Reading the interface between a minibinder and a bacterial NIPSNAP domain-containing protein

The target, a bacterial NIPSNAP domain-containing protein: MDWGLHERKEGAMIVELRTYRLKAGCCEAFLEAFRAKSMPAHAEIGMKIAGPWVSLEEPDTFFFMRGFPDMESREPMKAKFYEGELWKRELEAQLMPMIVSYEVVLVEMREDGVKWT

The starting minibinder, 88 residues long: MSKIDEILEYVERGKLLDPEKAEEAKEKIEKLSPEELKELIEKLSKINPKTVNPVEVFLLFKLIAEVLEEKGLEDLAKIAKKKAYQQF

Backbone model:
């Protein structure tokens, strides 16, 4: 069954606009693991990533976008990552202690509106 | 205040990022019956996400899942884990 909205225009996708605030001094270590491990694992599952971008004004703060083909696929795709062995055996213990808070804004946008990595 | 409400206070006051407070919360969770654990999951799921730090909600669901696994309640532990990951 198609997971998309029947009335959605072709080329639309669901995107999370994400802000992460990290413990003092943690941004470099977090992003090293994020780029080396988290991003490739997302791509293997089919989730798209744009960023990361470090804040110019707030210390230890970064942003990224996480994209999904439709709303119905979002939770199953996230589950594949967070229930996977990489997250459970390695990334949860490494990354979660560095996070103070995060925010998510959910939007719809055209797939060609962003250069995905 | 009920046992469950005391545990939820950790999230509402943002205490779980402190490892000592997380251990205190886990000890309280360990004392709950299976029925009380189900109620805790239900109430935590109903907290308005705009009123709390989602890292705290994630951490509490993970603590609940750990206790459920230790008690051999694997199906319920899977539910708590799924709810934790849904915070991301």
């Amino acid at each position: 069954m198609d997971w998309g909205l029947h009335e959605r225009k072709e080329g639309a996708m669901i995107v999370e606009l994400r802000t992460y605030r990290l413990k003092a001094g943690c941004c470099e270590a977090f992003l090293e693991a994020f780029r080396a491990k988290s991003m490739p694992a997302h791509a293997e599952i089919g989730m798209k990533i744009a960023g990361p971008w470090v804040s110019l004004e707030e210390p230890d703060t970064f942003f990224f976008m996480r994209g999904f083909p439709d709303m119905e696929s979002r939770e199953p795709m996230k589950a594949k990552f967070y229930e996977g062995e990489l997250w459970k055996r390695e990334l949860e213990a490494q990354l979660m202690p560095m996070i103070v808070s995060y925010e998510v804004v959910l939007v719809e946008m055209r797939e060609d509106g962003v250069k995905w990595t | 205040m009920s046992k469950i409400d005391e545990i939820l206070e950790y999230v509402e006051r943002g205490k779980l990022l402190d490892p000592e407070k997380a251990e205190e919360a886990k000890e309280k969770i360990e004392k709950l019956s299976p029925e009380e654990l189900k109620e805790l999951i239900e109430k935590l799921s109903k907290i308005n996400p705009k009123t709390v730090n989602p890292v705290e909600v994630f951490l509490l669901f993970k603590l609940i899942a750990e206790v459920l696994e230790e008690k051999g309640l694997e199906d319920l532990a899977k539910i708590a884990k799924k709810k934790a990951y849904q915070q991301f």

The site on the target combines a strand (V100, S101, Y102), the adjoining loop residue I99, and helical residues Y82, W87 and M96. These largely nonpolar side chains are accompanied by acidic E83 and E92 and basic R18, R66 and K78. The starting binder meets them with loop residue N53, with P54, V55, F58 and K62 of helix 4, with Y85 and Q87 of helix 5, and with its last residue, F88. Every structure and outcome here is computed, and none has been confirmed by experiment.

1. When F88Q is introduced at the binder's C-terminus, the predicted complex is tighter. Phenylalanine lies against target Y82, W87, M96 and Y102. Glutamine still touches Y82 and M96 and keeps the backbone hydrogen bonds to target R18 and R66, but it leaves W87 and forms a hydrogen bond with Y102. A side chain offering both packing and a polar tip seems to suit this mixed patch. F88Q enters the running best.

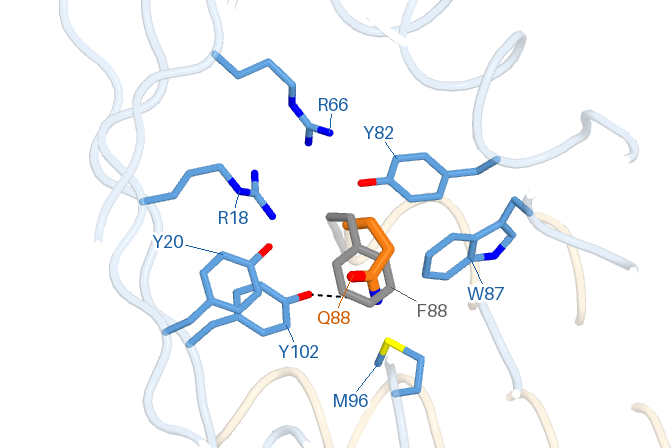
F88Q, with the old side chain in gray, the new one in orange, and target residues including R18, R66, Y82 and Y102 in blue. The close-ups each come from a single predicted structure, whose polar contacts are dashed; the text goes by what most predictions agree on, which may be fewer bonds.

2. Now, when it comes to K62N in helix 4 together with Q87W in helix 5, predicted binding stays about where it was. The salt bridge from binder position 62 to target E92 becomes a hydrogen bond, while tryptophan keeps the backbone bond that glutamine makes to target Y102. Elsewhere, the binder gains contacts with target V100 and K78 and loses some packing on I99, E92 and M96. Gains and losses may cancel, and neither mutation is kept.

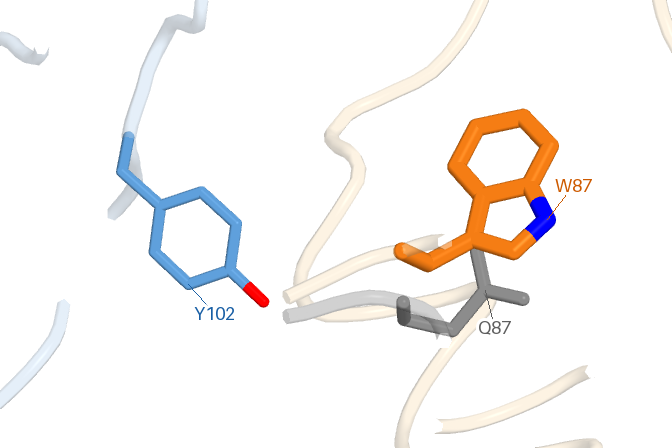
Q87W beside target Y102.

3. Against the target, the Y85D variant is predicted to perform better than the running best. In helix 5, tyrosine rests on target Y82 and K88. Aspartate stays against Y82 and accepts a hydrogen bond from target W87, while binder L17 and Q88 pick up packing on target V100 and W87, respectively. These gains apparently outweigh the cost of placing a negative charge near target E92. Y85D is carried forward.

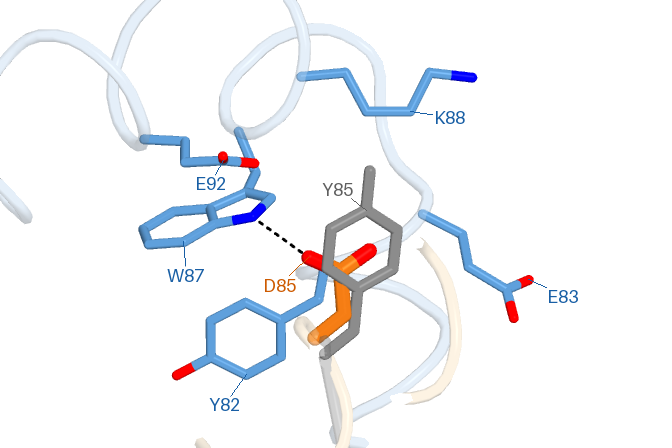
Y85D among target Y82, E83, W87, K88 and E92.

4. Judged against the running best, the variant with V55Y and D85E has a far looser modelled hold on the target. Tyrosine at binder position 55 leaves target S101 and reaches M96, packing against it and bonding to its backbone. Glutamate at 85 loses the hydrogen bond to target W87 and lies against acidic E83. Binder F58 also loses touch with target E92, and binder Q88 with M96. Excess bulk, charge repulsion or both could be responsible, and the pair is discarded.

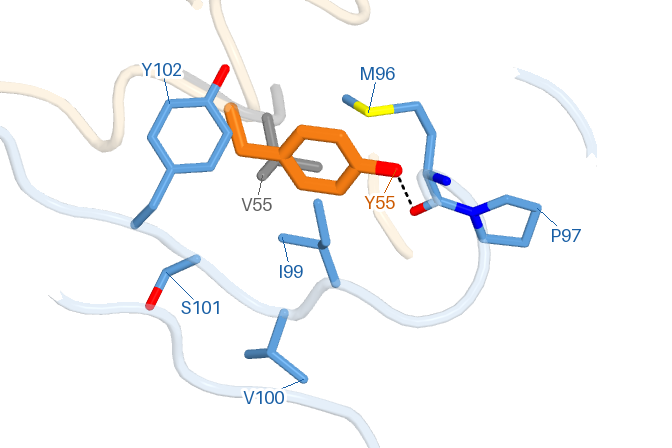
V55Y with target M96, P97 and I99 through Y102.

5. Carrying Q87L, the binder is expected to bind much as the running best does. Both residues reach target Y102 through a backbone hydrogen bond, which plausibly explains why a polar side chain can give way to a nonpolar one. Nearby, binder Q86 gains a bond to target K78, and binder Q88 trades packing on target W87 for a renewed bond to Y102, with no net benefit. The running best is unchanged.

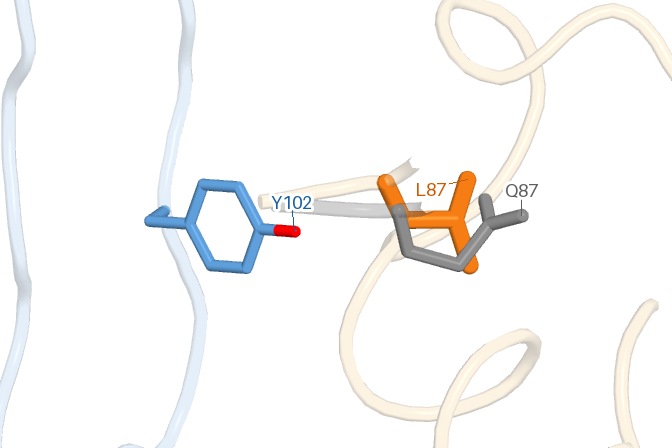
Q87L next to target Y102.

6. When K62N is introduced alone, the predicted complex is far weaker. Lysine forms a salt bridge with target E92, whereas the asparagine variant cannot be placed reliably on the target, so its contacts are unknown. The charge pair is probably an important anchor here. Yet the same mutation is tolerated alongside Q87W in round 2, a difference the contacts do not explain. K62 stays.

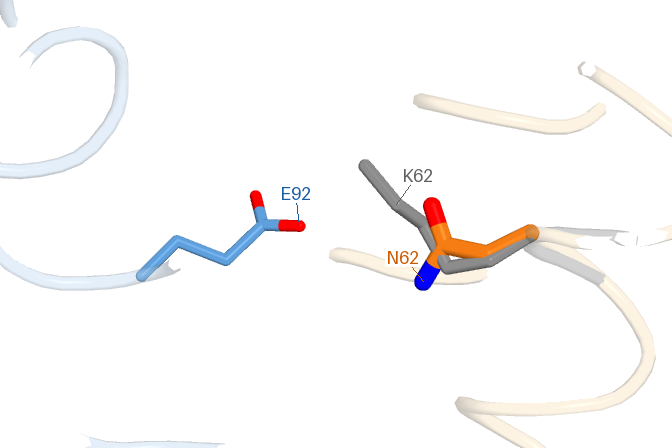
K62N near target E92, with the variant laid onto the earlier design's pose.

7. With P49L and V55L together, computed binding to the target stays roughly level. Binder position 49 lies in a loop and makes no lasting target contact as either residue. Leucine at 55 keeps target I99 and Y102 and exchanges S101 for V100. In helix 5, D85 loses its bond to target W87 and now lies near E83 instead of E92, while binder Q86 gains a backbone bond to target K78. A neutral pair does not show that each member is neutral. This variant is set aside.

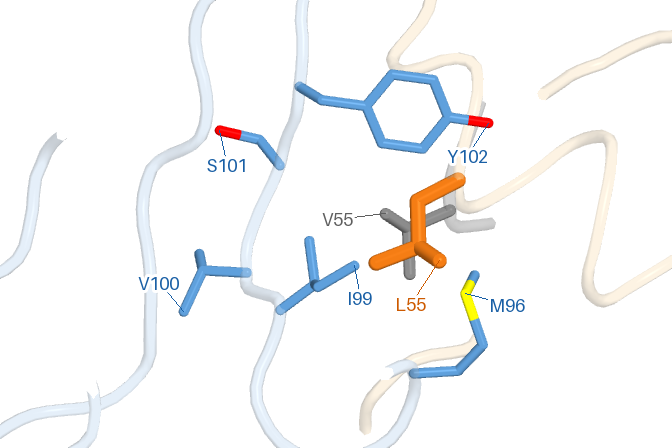
V55L with target M96 and I99 through Y102.

8. Against the target, the F58L variant performs far worse in the prediction than the running best. The phenylalanine ring in helix 4 spans target E92 and M96, but leucine reaches only M96. Binder V55 also loses target I99, and binder D85 loses its bond to target W87. The broad, flat ring may help seat the whole helix, so that replacing it disturbs other contacts. F58L is dropped.

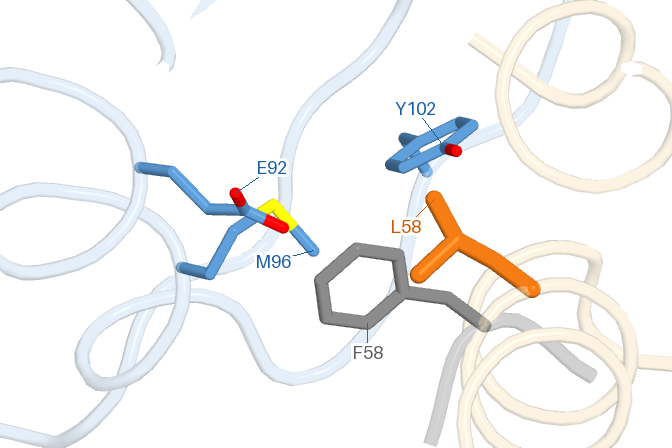
F58L facing target E92, M96 and Y102.

9. Judged against the running best, the predicted hold of the variant with F58Q and K62R is far looser. Before the change, these helix 4 positions supply packing on target E92 and M96 and the salt bridge to E92. Afterward, no trustworthy arrangement of the complex emerges. Arginine preserves the charge, and round 8 makes the lost ring a reasonable suspect, but the two effects cannot be separated. Neither mutation is kept.

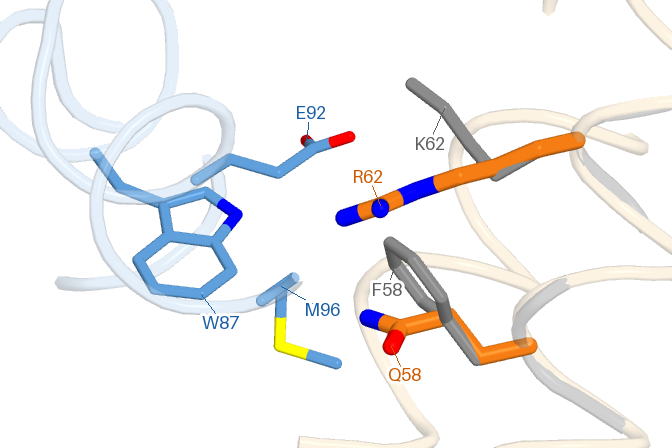
F58Q and K62R superposed on the earlier design's pose, with target W87, E92 and M96.

10. Carrying V55L alone, the design is predicted to be a stronger binder than the running best. As in round 7, leucine lies against target I99, V100 and Y102, where valine touches I99, S101 and Y102, and the same shifts follow in helix 5. A somewhat longer aliphatic side chain probably fits this nonpolar stretch better. The comparison suggests that P49L cancels the benefit in round 7, although the contacts do not show how. V55L joins the running best.

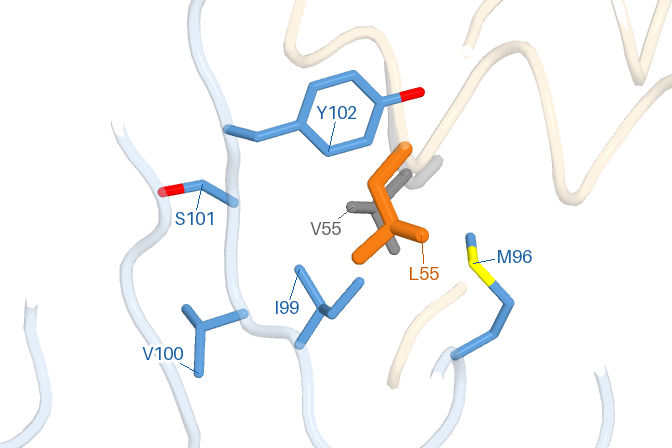
V55L against target I99, V100, S101 and Y102.

11. When D85Y restores the starting residue, the modelled complex is weaker. Aspartate at this stage touches target Y82 and sits near the like charge of E83. Tyrosine packs against target Y82 and W87 and hydrogen bonds to E92, which looks more favorable, so the contacts do not account for the result. It does agree with round 3, and suggests that aspartate's advantage goes beyond its earlier bond to W87. D85 remains.

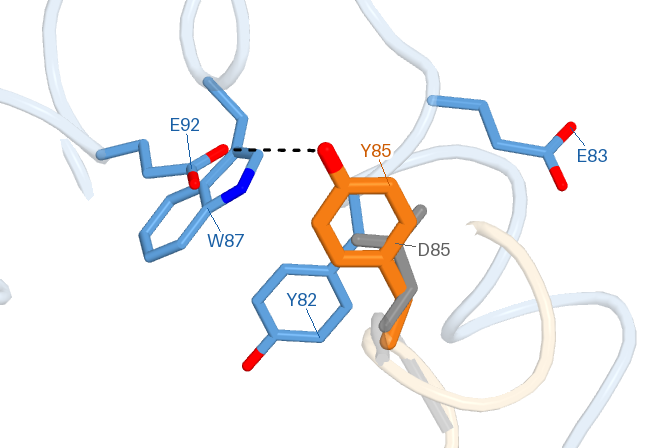
D85Y among target Y82, E83, W87 and E92.

12. Now, when it comes to T51I, predicted binding is essentially unchanged. Neither threonine nor isoleucine at this binder loop position touches the target consistently, so the added nonpolar surface presumably has nothing to bury itself against. The mutation is not carried forward.

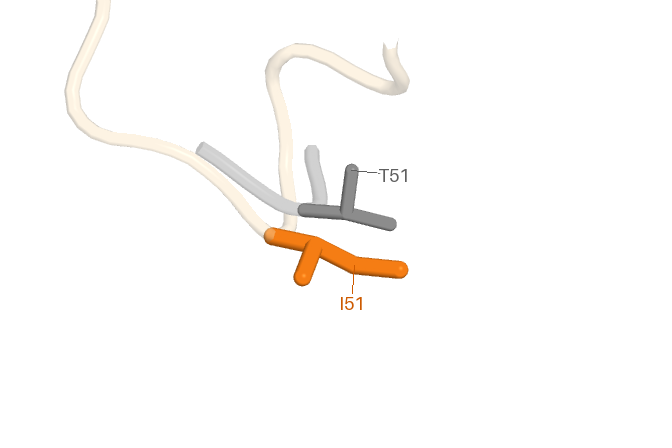
T51I, with no target residue close enough to be drawn.

13. Against the target, the variant with F58Y and Q87V is predicted to outperform the running best. Tyrosine keeps an aromatic ring on target M96, and its hydroxyl allows a hydrogen bond to E92 where phenylalanine only packs. Valine preserves the backbone bond from binder position 87 to target Y102. The new bond to E92 is an appealing explanation, but neither mutation is tested alone, so the gain belongs to the pair. Both are kept.

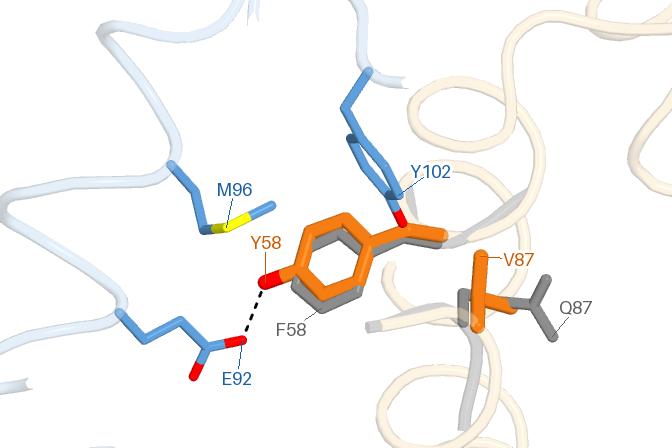
F58Y and Q87V with target E92, M96 and Y102.

14. Judged against the running best, the N53Y variant's computed hold on the target is looser. From the loop before helix 4, asparagine hydrogen bonds to the backbone of target V100 and rests against S101. Tyrosine maintains no contact with the target. A short amide is well suited to pairing with a strand's backbone, and the large ring probably cannot take its place. N53 is retained.

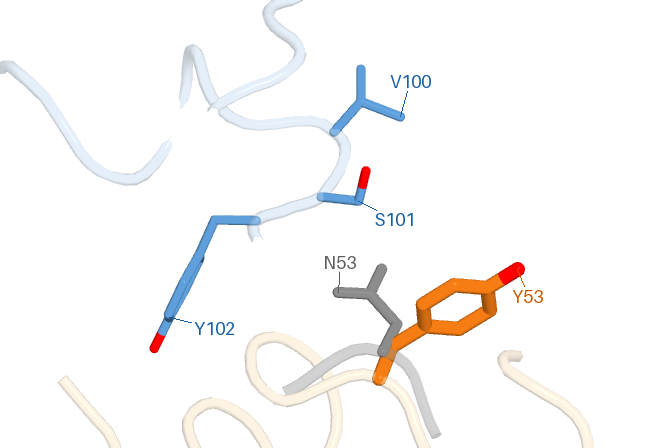
N53Y beside target V100, S101 and Y102.

15. Carrying Q86H, the design is expected to be a weaker binder than the running best. Glutamine in helix 5 bonds through its backbone to target K78, whereas histidine only grazes target E75, K78, A79 and E83. The salt bridge from binder K82 to target E83 disappears, as does the bond from binder Q88 to target Y102. A side chain can evidently matter even where the contact runs through the backbone, perhaps by influencing how the helix sits. Q86 stays.

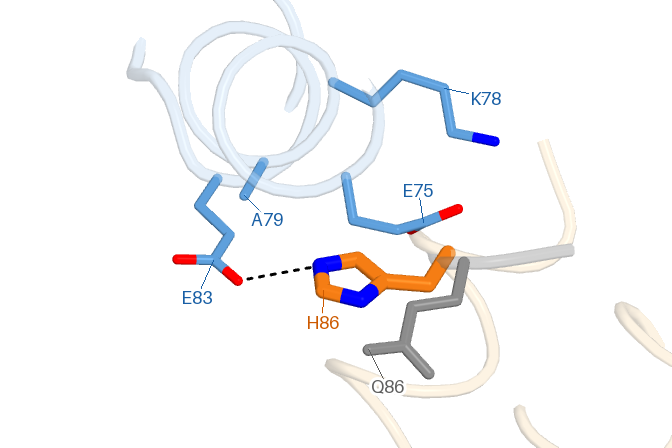
Q86H near target E75, K78, A79 and E83.

16. When Q88A is introduced, the predicted complex is weaker. Alanine keeps target R66 and Y82 and adds a backbone bond to K78, but it loses glutamine's packing on M96 and hydrogen bond to Y102. Binder L55 also shifts from target V100 to M96, and new contacts from binder Y58 and D85 do not make up the difference. A methyl group seems too short for this position, and the mutation is dropped.

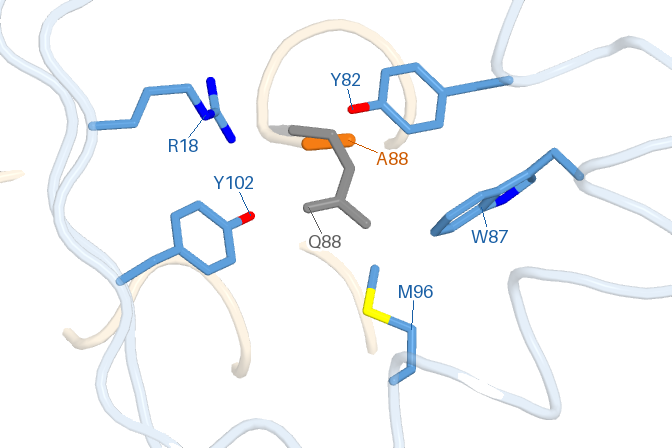
Q88A with target R18, Y82, W87, M96 and Y102.

The best design overall comes from round 13 and carries V55L, F58Y, Y85D, Q87V and F88Q. It is predicted to bind far better than the starting design, and its interface is modelled with confidence.

Its sequence: MSKIDEILEYVERGKLLDPEKAEEAKEKIEKLSPEELKELIEKLSKINPKTVNPLEVYLLFKLIAEVLEEKGLEDLAKIAKKKADQVQ

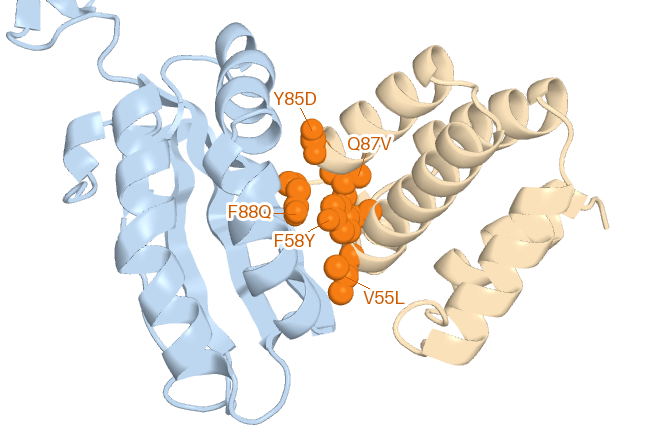
The final complex, with the target in pale blue, the binder in pale orange, and side chains that differ from the start as orange spheres.

What the predictions favor for this target is a binder that engages it through helix 4, the preceding loop and the C-terminal end. Along the target strand, they favor a small amide at binder position 53 for the V100 backbone, and leucine at 55 for target I99, V100 and Y102. Facing target M96 and E92, they favor an aromatic ring at 58, tyrosine in the best design, and lysine at 62 for the salt bridge. Near target Y82, they prefer aspartate to tyrosine at 85, glutamine to histidine at 86, and glutamine to phenylalanine or alanine at 88.

Binder position 87, which bonds through its backbone, accepts varied side chains, and position 51 tolerates isoleucine. The predictions argue against a bulky ring at 53, removing the ring at 58, removing the charge at 62 on its own, and combining tyrosine at 55 with glutamate at 85. They also favor keeping P49 alongside L55, even though that proline has no regular contact with the target.